The target is a bacterial NUDIX hydrolase.

Target sequence: MRQLSATRRIRPIPAVNAVIVNGESKVLLTRRSSRVREPGKWCLPGGHLDGGEDWIAALRREVREETGLSVLREELIGIYSDPELTVSTEPSADGWHGQYVVACFLVRSYEGEVAPNAEVCEWGWFSADDLPSPMLVSHPIRIRDAFRFDGTAFVR

Starting minibinder sequence: GLTEKDGIITIHEKIPKTKKGLKVEYTVIFNLKKNTVDLEAPDNVSDEVLEAFMEILKDQDEFNDEKIKDIFLELVN

Structure prediction before any mutation:
């Protein structure tokens, strides 16, 4: 028996999340529909950067597409790259597995009313002390970071 | 067959007879969190084929044991 070992040539995909907080200090969460990976789980709004986007453009586009809201101001909570928290370990419908590197933003200033798209089957405002279940594994950590944020961004 | 647990994807294949009459058994193990791939293969496959197979495996981000087997058979046949 011979053994060959190598590093894969797969690169992490840049993504954004938004911790959108209302006047009652509740966070906006969405429940994933059958059209996306890990359906039925709750998560923060967000997604991949598209080609040609910077972080802020991606954040505002993803929030508008998924929630209908328009972001007016954002603050960087942190950047998240730890493979224990950012690698997709559940198969998608197309069998894709990958790693993300995520910039997560706190959003307290926004316009509009929540009007989700087909990627969302349910949504709500939740207290950070009473998050819905199940959630995407890494998202509770980002929410906790948002509520502990003191102006210095997290690096994880 | 293909198994998956905790970011470890294991593909084990038995090929009873290639076009050239070889009986081949291999295991491919992807560690998604460490971004590694390991190939265990028998000695009856040339180094050139195994290295070519490994080069293709390094680019896999969709895991389907039948598609990966077809790739191997194209290389060995």
């Amino acid at each position: 028996m011979r053994q060959l070992s190598a590093t894969r040539r797969i690169r992490p995909i840049p993504a954004v999340n938004a911790v959108i907080v209302n006047g009652e200090s509740k966070v906006l969460l969405t429940r994933r529909s059958s059209r996306v990976r890990e359906p039925g789980k709750w998560c923060l709004p967000g997604g991949h950067l598209d080609g040609g986007e910077d972080w802020i453009a991606a954040l505002r586009r993803e929030v508008r597409e998924e929630t209908g809201l328009s972001v007016l101001r954002e603050e960087l909570i942190g950047i998240y790259s730890d493979p224990e928290l950012t690698v997709s370990t559940e198969p998608s419908a197309d069998g894709w597995h990958g790693q993300y590197v995520v910039a997560c933003f706190l959003v307290r200033s926004y316009e509009g009313e929540v009007a989700p798209n087909a990627e969302v089957c349910e949504w709500g405002w939740f207290s950070a002390d009473d998050l819905p279940s199940p959630m995407l594994v890494s998202h509770p950590i980002r929410i906790r970071d948002a509520f502990r944020f003191d102006g210095t961004a997290f690096v994880r | 067959g293909l198994t998956e647990k905790d970011g470890i994807i294991t593909i084990h294949e038995k090929i009873p007879k290639t076009k050239k009459g070889l009986k081949v058994e291999y295991t491919v193990i992807f560690n998604l969190k460490k971004n590694t791939v390991d190939l265990e293969a028998p000695d009856n496959v040339s180094d050139e084929v195994l290295e070519a197979f490994m080069e293709i495996l390094k680019d896999q981000d969709e895991f389907n044991d039948e598609k990966i087997k077809d790739i191997f058979l194209e290389l060995v046949n």

Every structure here is a computed model, so every effect on binding is a prediction.

We begin by changing the binder's Glu40 to Asp and Glu55 to Arg. Glu40 hydrogen-bonds to the target's Gln3, while Glu55, on the first helix, forms a salt bridge with the target's Arg9. Predicted binding is weaker. Asp40 keeps its contacts, but the salt bridge is gone, and placing one arginine beside another is the likely cost.

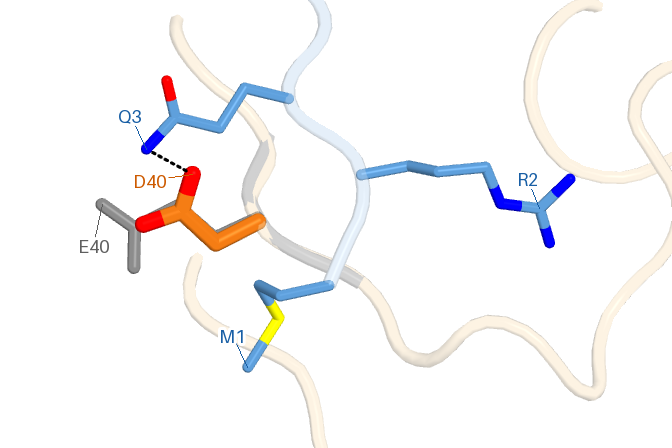
Glu40 to Asp near the target's Arg2 and Gln3, with the old side chain gray, the new one orange and target residues blue. Throughout, dashed lines are the polar contacts of just the one model drawn; the description keeps to bonds found in a majority of the models.

Back on the starting design, we change Glu4 to Phe, Phe30 to Gln and Glu55 to Lys. Glu4 touches the target's Pro91 and His97, Phe30 grazes its Arg8, and Glu55 pairs with its Arg9. This is expected to hurt. Phe4 spreads across the target's loop and Gln30 hydrogen-bonds to its His97, but Lys55 loses steady contact. The added packing may not repay the lost salt bridge.

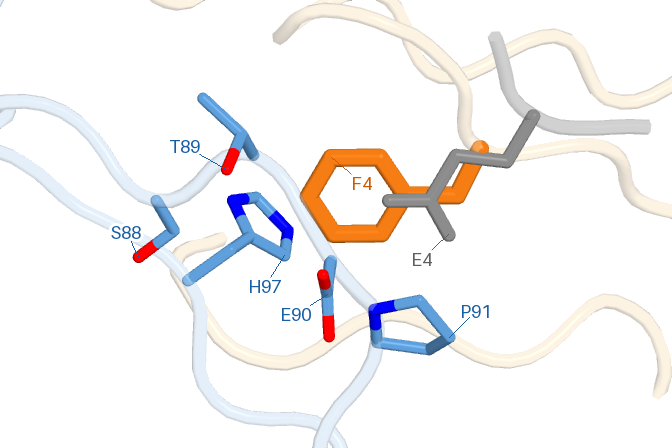
Glu4 to Phe beside the target's Ser88 through Pro91 and His97.

Now take three loop changes: Leu32 to His, Asp43 to Phe and Val45 to Tyr. Leu32 rests on the target's His97. The other two hold its Arg2 through their backbones, and Asp43 adds a salt bridge. The design is predicted to diminish binding sharply, and no reliable complex emerges. Crowding by the rings or loss of the acid could be responsible.

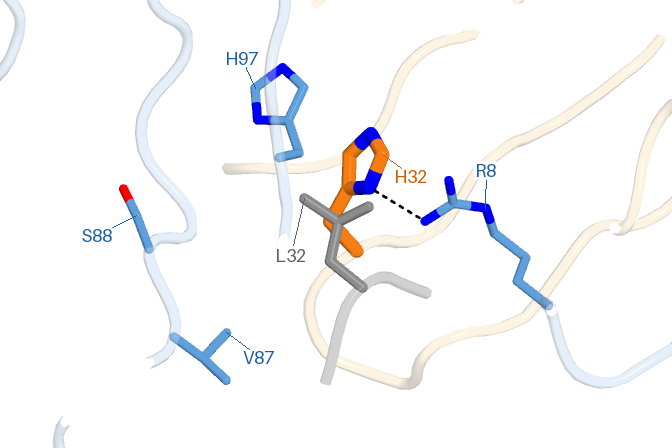
Leu32 to His near the target's Arg8, Val87, Ser88 and His97.

On the helix, we change Leu50 to Lys and Glu55 to Asp. Leu50 lies against the target's Leu4, and Glu55 pairs with its Arg9. Predicted binding comes out weaker. Asp55 preserves the salt bridge, whereas Lys50 only brushes the target, so I suspect the loss of hydrophobic contact between the leucines.

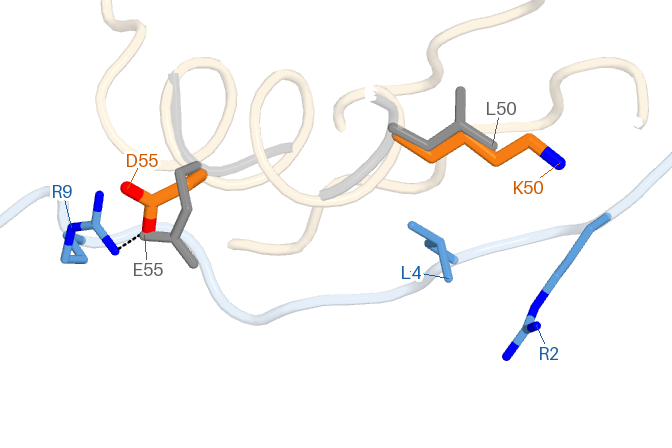
Leu50 to Lys and Glu55 to Asp with the target's Arg2, Leu4 and Arg9.

What about Leu32 to Tyr with Val37 to Tyr? Leu32 touches the target's His97. Val37, on the binder's fourth strand, pairs backbones with the target's Ala6 and packs against that residue and Arg8. The changes are expected to hurt badly, leaving no dependable pose. One or both sites may lack room for a ring.

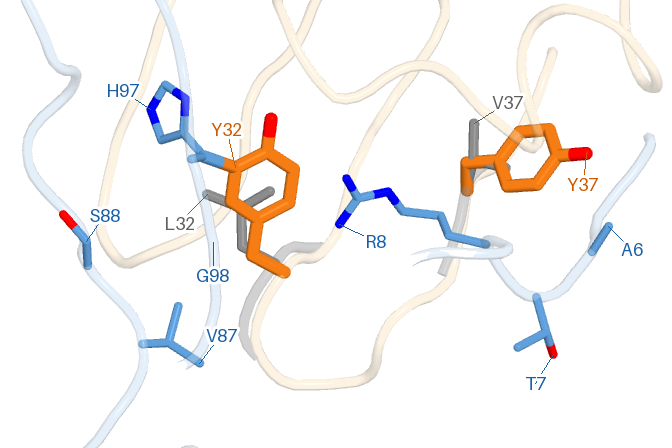
Val37 to Tyr and Leu32 to Tyr near the target's Ala6, Arg8, Val87 and His97.

Next come Leu39 to Gln, Ala41 to Gly and Asp43 to Gly. Leu39 and Ala41 continue that backbone pairing with the target's Leu4 and Arg2, and Asp43 bridges to the same arginine. Predicted binding is far weaker, with no trustworthy placement. Glycines may loosen the strand and its turn, and a salt bridge partner is removed too.

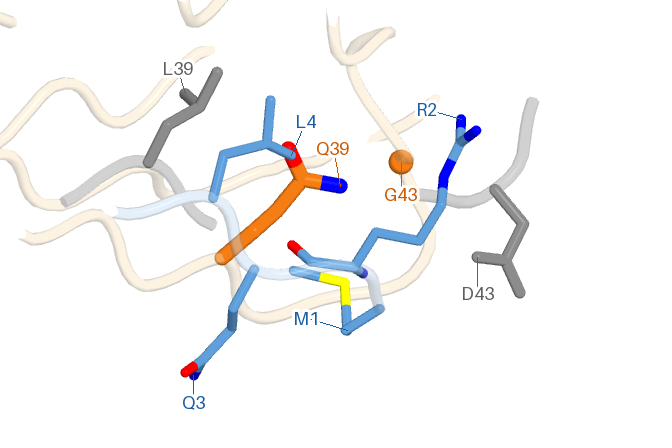
Leu39 to Gln and Asp43 to Gly, overlaid on the starting pose beside the target's Met1 through Leu4.

Let's try Glu4 to Gly, Leu32 to Ala and Asp61 to Ser. All three touch the target's His97, while Glu4 also reaches its Pro91 and Asp61 its Ile10 and Trp96. This design is predicted to boost binding, and it becomes the current lead.

Ala32 now meets the target's Val87, His97 and Gly98. Ser61 retains the backbone bond to that histidine, and the binder's Asp6 and Gly7 gain backbone bonds to the target's Thr89. Smaller side chains probably let the target's loop settle closer, though we can't credit any single change.

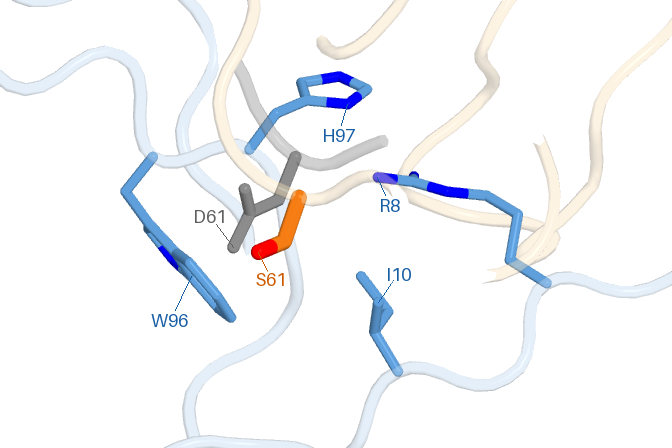
Asp61 to Ser with the target's Arg8, Ile10, Trp96 and His97.

To the current lead we add Glu51 to Lys and Asn64 to Pro. Glu51 skims the target's Leu4, and Asn64 has no lasting contact. Predicted binding is stronger, so this becomes the current lead, carrying all five changes. Lys51 still only skims that leucine, and Pro64 grazes the target's Ala93. Proline might stiffen the binder's loop, but the contacts don't explain the gain.

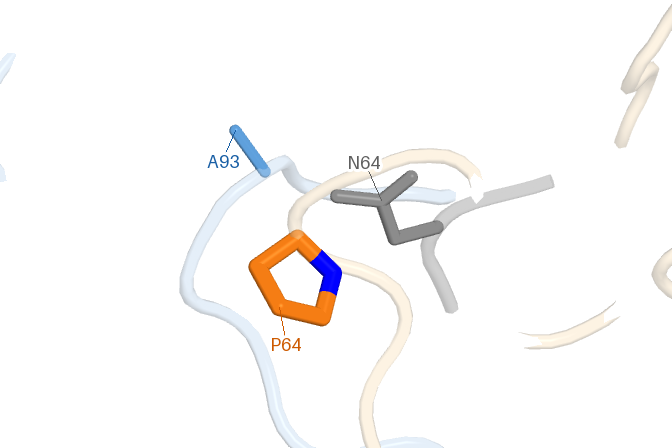
Asn64 to Pro near the target's Ala93, with the old binder overlaid on the new pose.

From there, we change Gln60 to Glu and Glu74 to Lys. Gln60 bonds through its backbone to the target's Arg8, while Glu74, on the second helix, makes no regular contact. The pair is expected to hurt. The backbone bond survives and Lys74 stays clear, so the contacts offer no reason.

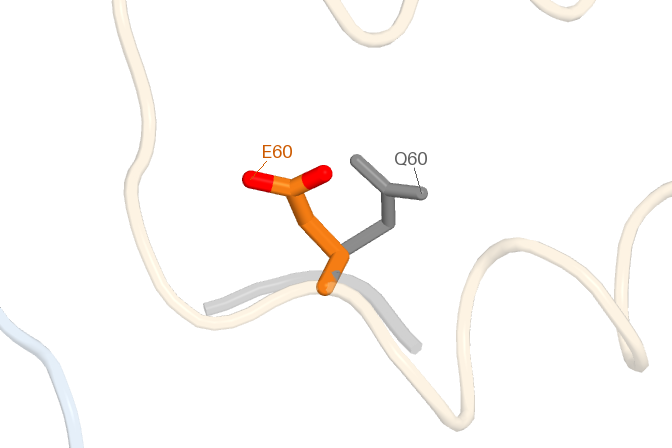
Gln60 to Glu, with no target residue close enough to draw.

Consider Val37 to Leu, Asp43 to Glu and Ser61 to Asp. Val37 packs against the target's Ala6 and Arg8, Asp43 pairs with its Arg2, and Ser61 contacts its Ile10 and His97. Modest as they look, these changes are predicted to diminish binding greatly.

Leu37 stops packing on that alanine, Glu43 loses the salt bridge, and Asp61 loses the backbone bond to the histidine. Asp61 made that bond in the starting design, so its effect may depend on its surroundings. Position 43 suggests that reach matters as well as charge.

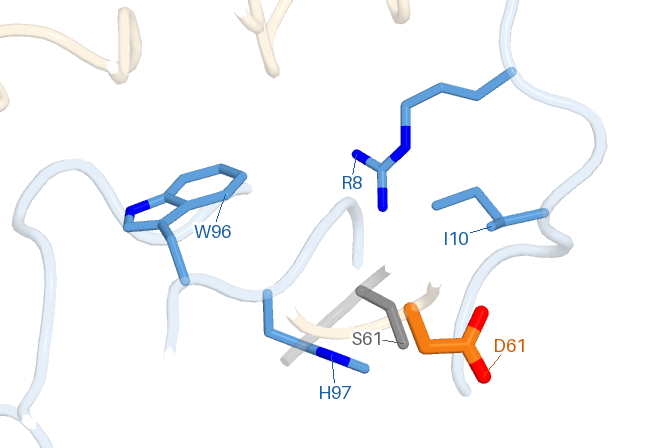
Ser61 to Asp with the target's Arg8, Ile10, Trp96 and His97.

We turn to Glu25 to Ala and Asp47 to Glu. Glu25 just reaches the target's Met1, and Asp47 forms another salt bridge with its Arg2. Predicted binding is much weaker, and the model finds no convincing pose. The longer acid may again fit poorly around this arginine, although Ala25 could contribute.

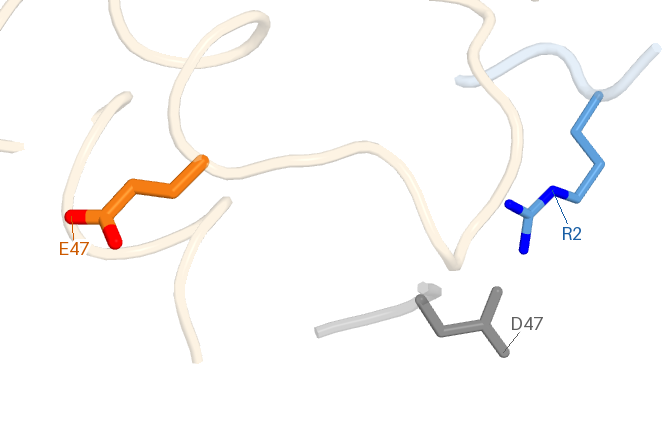
Asp47 to Glu, overlaid on the current lead's pose beside the target's Arg2.

Here are Lys5 to Glu, Phe30 to Val and Val37 to Ile. Lys5 brushes the target's Thr89, Phe30 packs on its Arg8, and Val37 on its Ala6 and Arg8. Predicted binding is about the same, and we keep the current lead. Val30 gains contact with the target's His97, while Gly7 loses its bond to the threonine. Ile37, like Leu37, stops packing on the alanine, but its valine-like branching may suit the strand better.

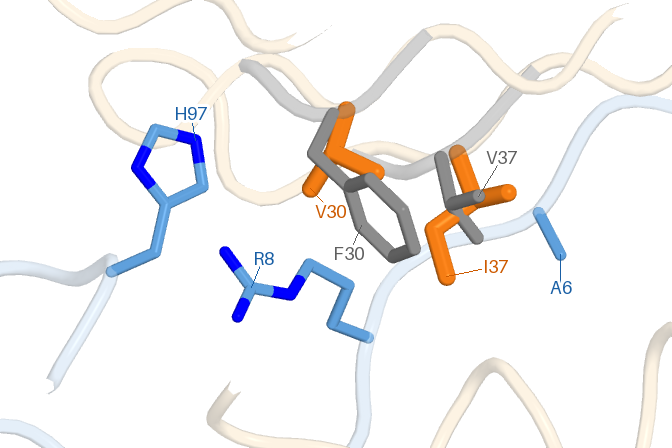
Val37 to Ile and Phe30 to Val with the target's Ala6, Arg8 and His97.

Now we change Glu40 to Gln and Gln60 to Leu. Glu40 packs against and hydrogen-bonds to the target's Gln3, and Gln60 holds its Arg8 by the backbone. This is expected to make little difference, so the current lead stays. Gln40 keeps the packing without the hydrogen bond, which suggests that bond is dispensable. Leu60 keeps the backbone bond.

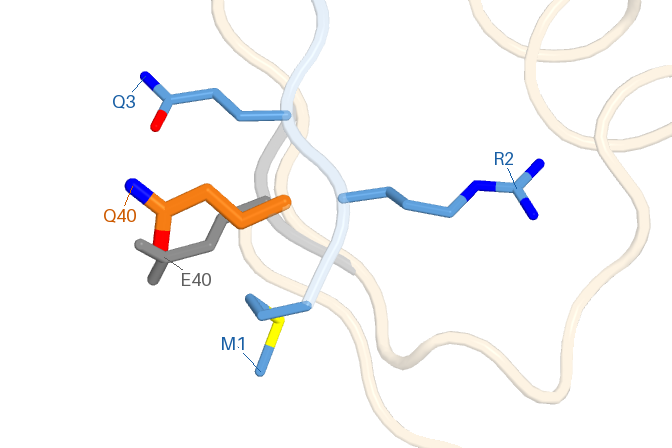
Glu40 to Gln beside the target's Met1, Arg2 and Gln3.

Take Ile8 to Arg, Glu25 to Ser and Lys58 to Glu. The first two lightly touch the target's His97 and Met1, respectively. Lys58 packs on its Ala6 and Arg9 and bonds to that arginine's backbone, despite their like charges. The design is predicted to diminish binding severely.

The binder's Arg8 and Ser25 make no steady contact. Glu58 forms no salt bridge and stops packing on the target's Arg9, and Glu55 loses its own bridge. Lysine's long carbon chain may matter more here than the repulsion does.

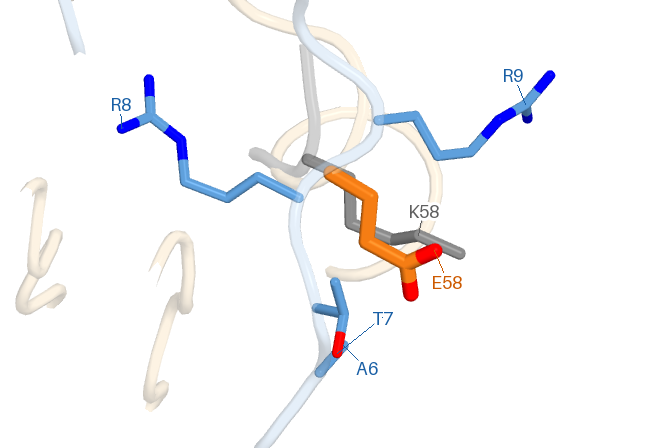
Lys58 to Glu with the target's Ala6 through Arg9.

Suppose we keep the charge, changing Lys58 to Arg along with Phe30 to Ile. Lys58 lies against the target's Ala6 and Arg9, and Phe30 against its Arg8. That is expected to hurt. Both positions keep their contacts, and Arg58 adds a bond to the target's Thr7 backbone. However, Gly7, Ile9 and Ala32 lose contacts with the target's loop, so a small shift in fit may outweigh the gains.

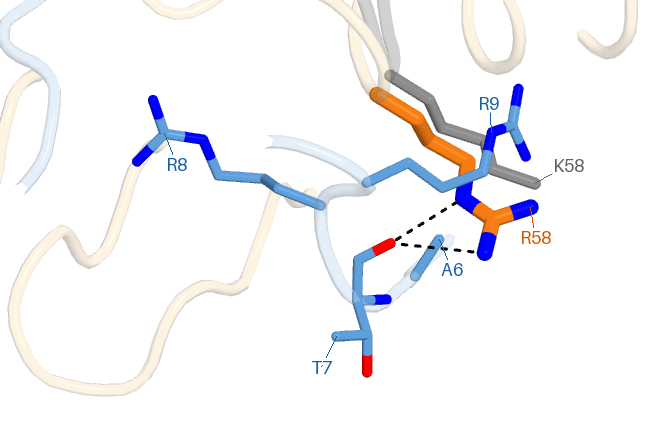
Lys58 to Arg with the target's Ala6 through Arg9.

Next we change Asn35 to Ser and Leu50 to Arg. Asn35 pairs backbones with the target's Arg8, and its side chain bonds to the backbone of that residue and Ile10. Leu50 packs against the target's Arg2 and Leu4. Predicted binding is far weaker, without a credible complex. Serine may be too short for those bonds, and Arg50 would put positive charge beside the target's arginine.

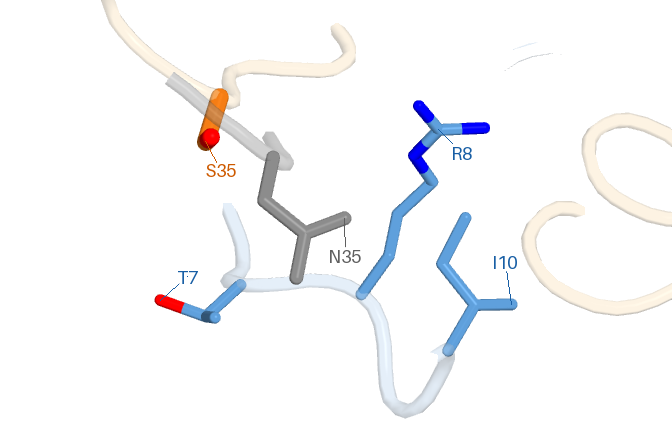
Asn35 to Ser, overlaid on the current lead's pose near the target's Thr7, Arg8 and Ile10.

Then we try Glu40 to Leu, Lys51 to Arg and Glu55 to Tyr. Glu40 contacts the target's Gln3, Lys51 grazes its Leu4, and Glu55 bridges to its Arg9. These are expected to hurt a great deal, and the pose becomes uncertain. Tyrosine cannot make the salt bridge, a plausible cause, though we can't separate the three.

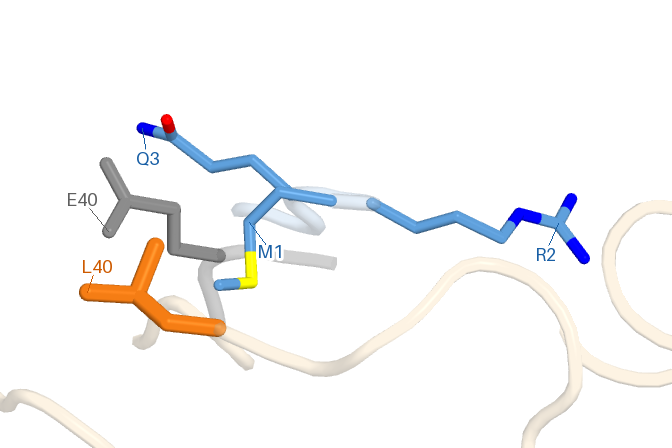
Glu40 to Leu beside the target's Met1, Arg2 and Gln3.

The best design overall therefore carries Glu4 to Gly, Leu32 to Ala, Glu51 to Lys, Asp61 to Ser and Asn64 to Pro. Its predicted binding is far stronger than at the start, and its interface is modeled with confidence.

Final sequence: GLTGKDGIITIHEKIPKTKKGLKVEYTVIFNAKKNTVDLEAPDNVSDEVLKAFMEILKDQSEFPDEKIKDIFLELVN

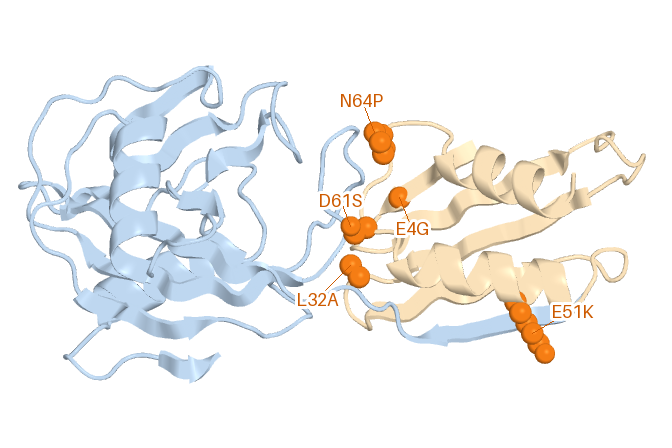
The final complex, with the target pale blue, the binder pale orange and the changed side chains as orange spheres.

So what does this target want? The predictions favor a binder strand whose Asn35, Val37, Leu39 and Ala41 pair with the target's backbone from Arg8 to Arg2. They favor asparagine at 35 and a compact, branched side chain at 37. Short acids at binder positions 43 and 47 hold the target's Arg2, and Glu55 and Asp59 hold its Arg9. The binder's Leu50 and Met54 cover the target's Leu4, and Lys58 supplies packing alongside.

Facing the target's loop from Val87 to Gly98, the predictions favor small residues at binder positions 4, 32 and 61 taken together. They also favor Lys51 with Pro64, for unclear reasons. They argue against rings at 32 and 37, longer acids at 43 and 47, positive charge at 50 or 55, and glycines at the end of the pairing strand. Because every design combines changes, each of these preferences remains an inference.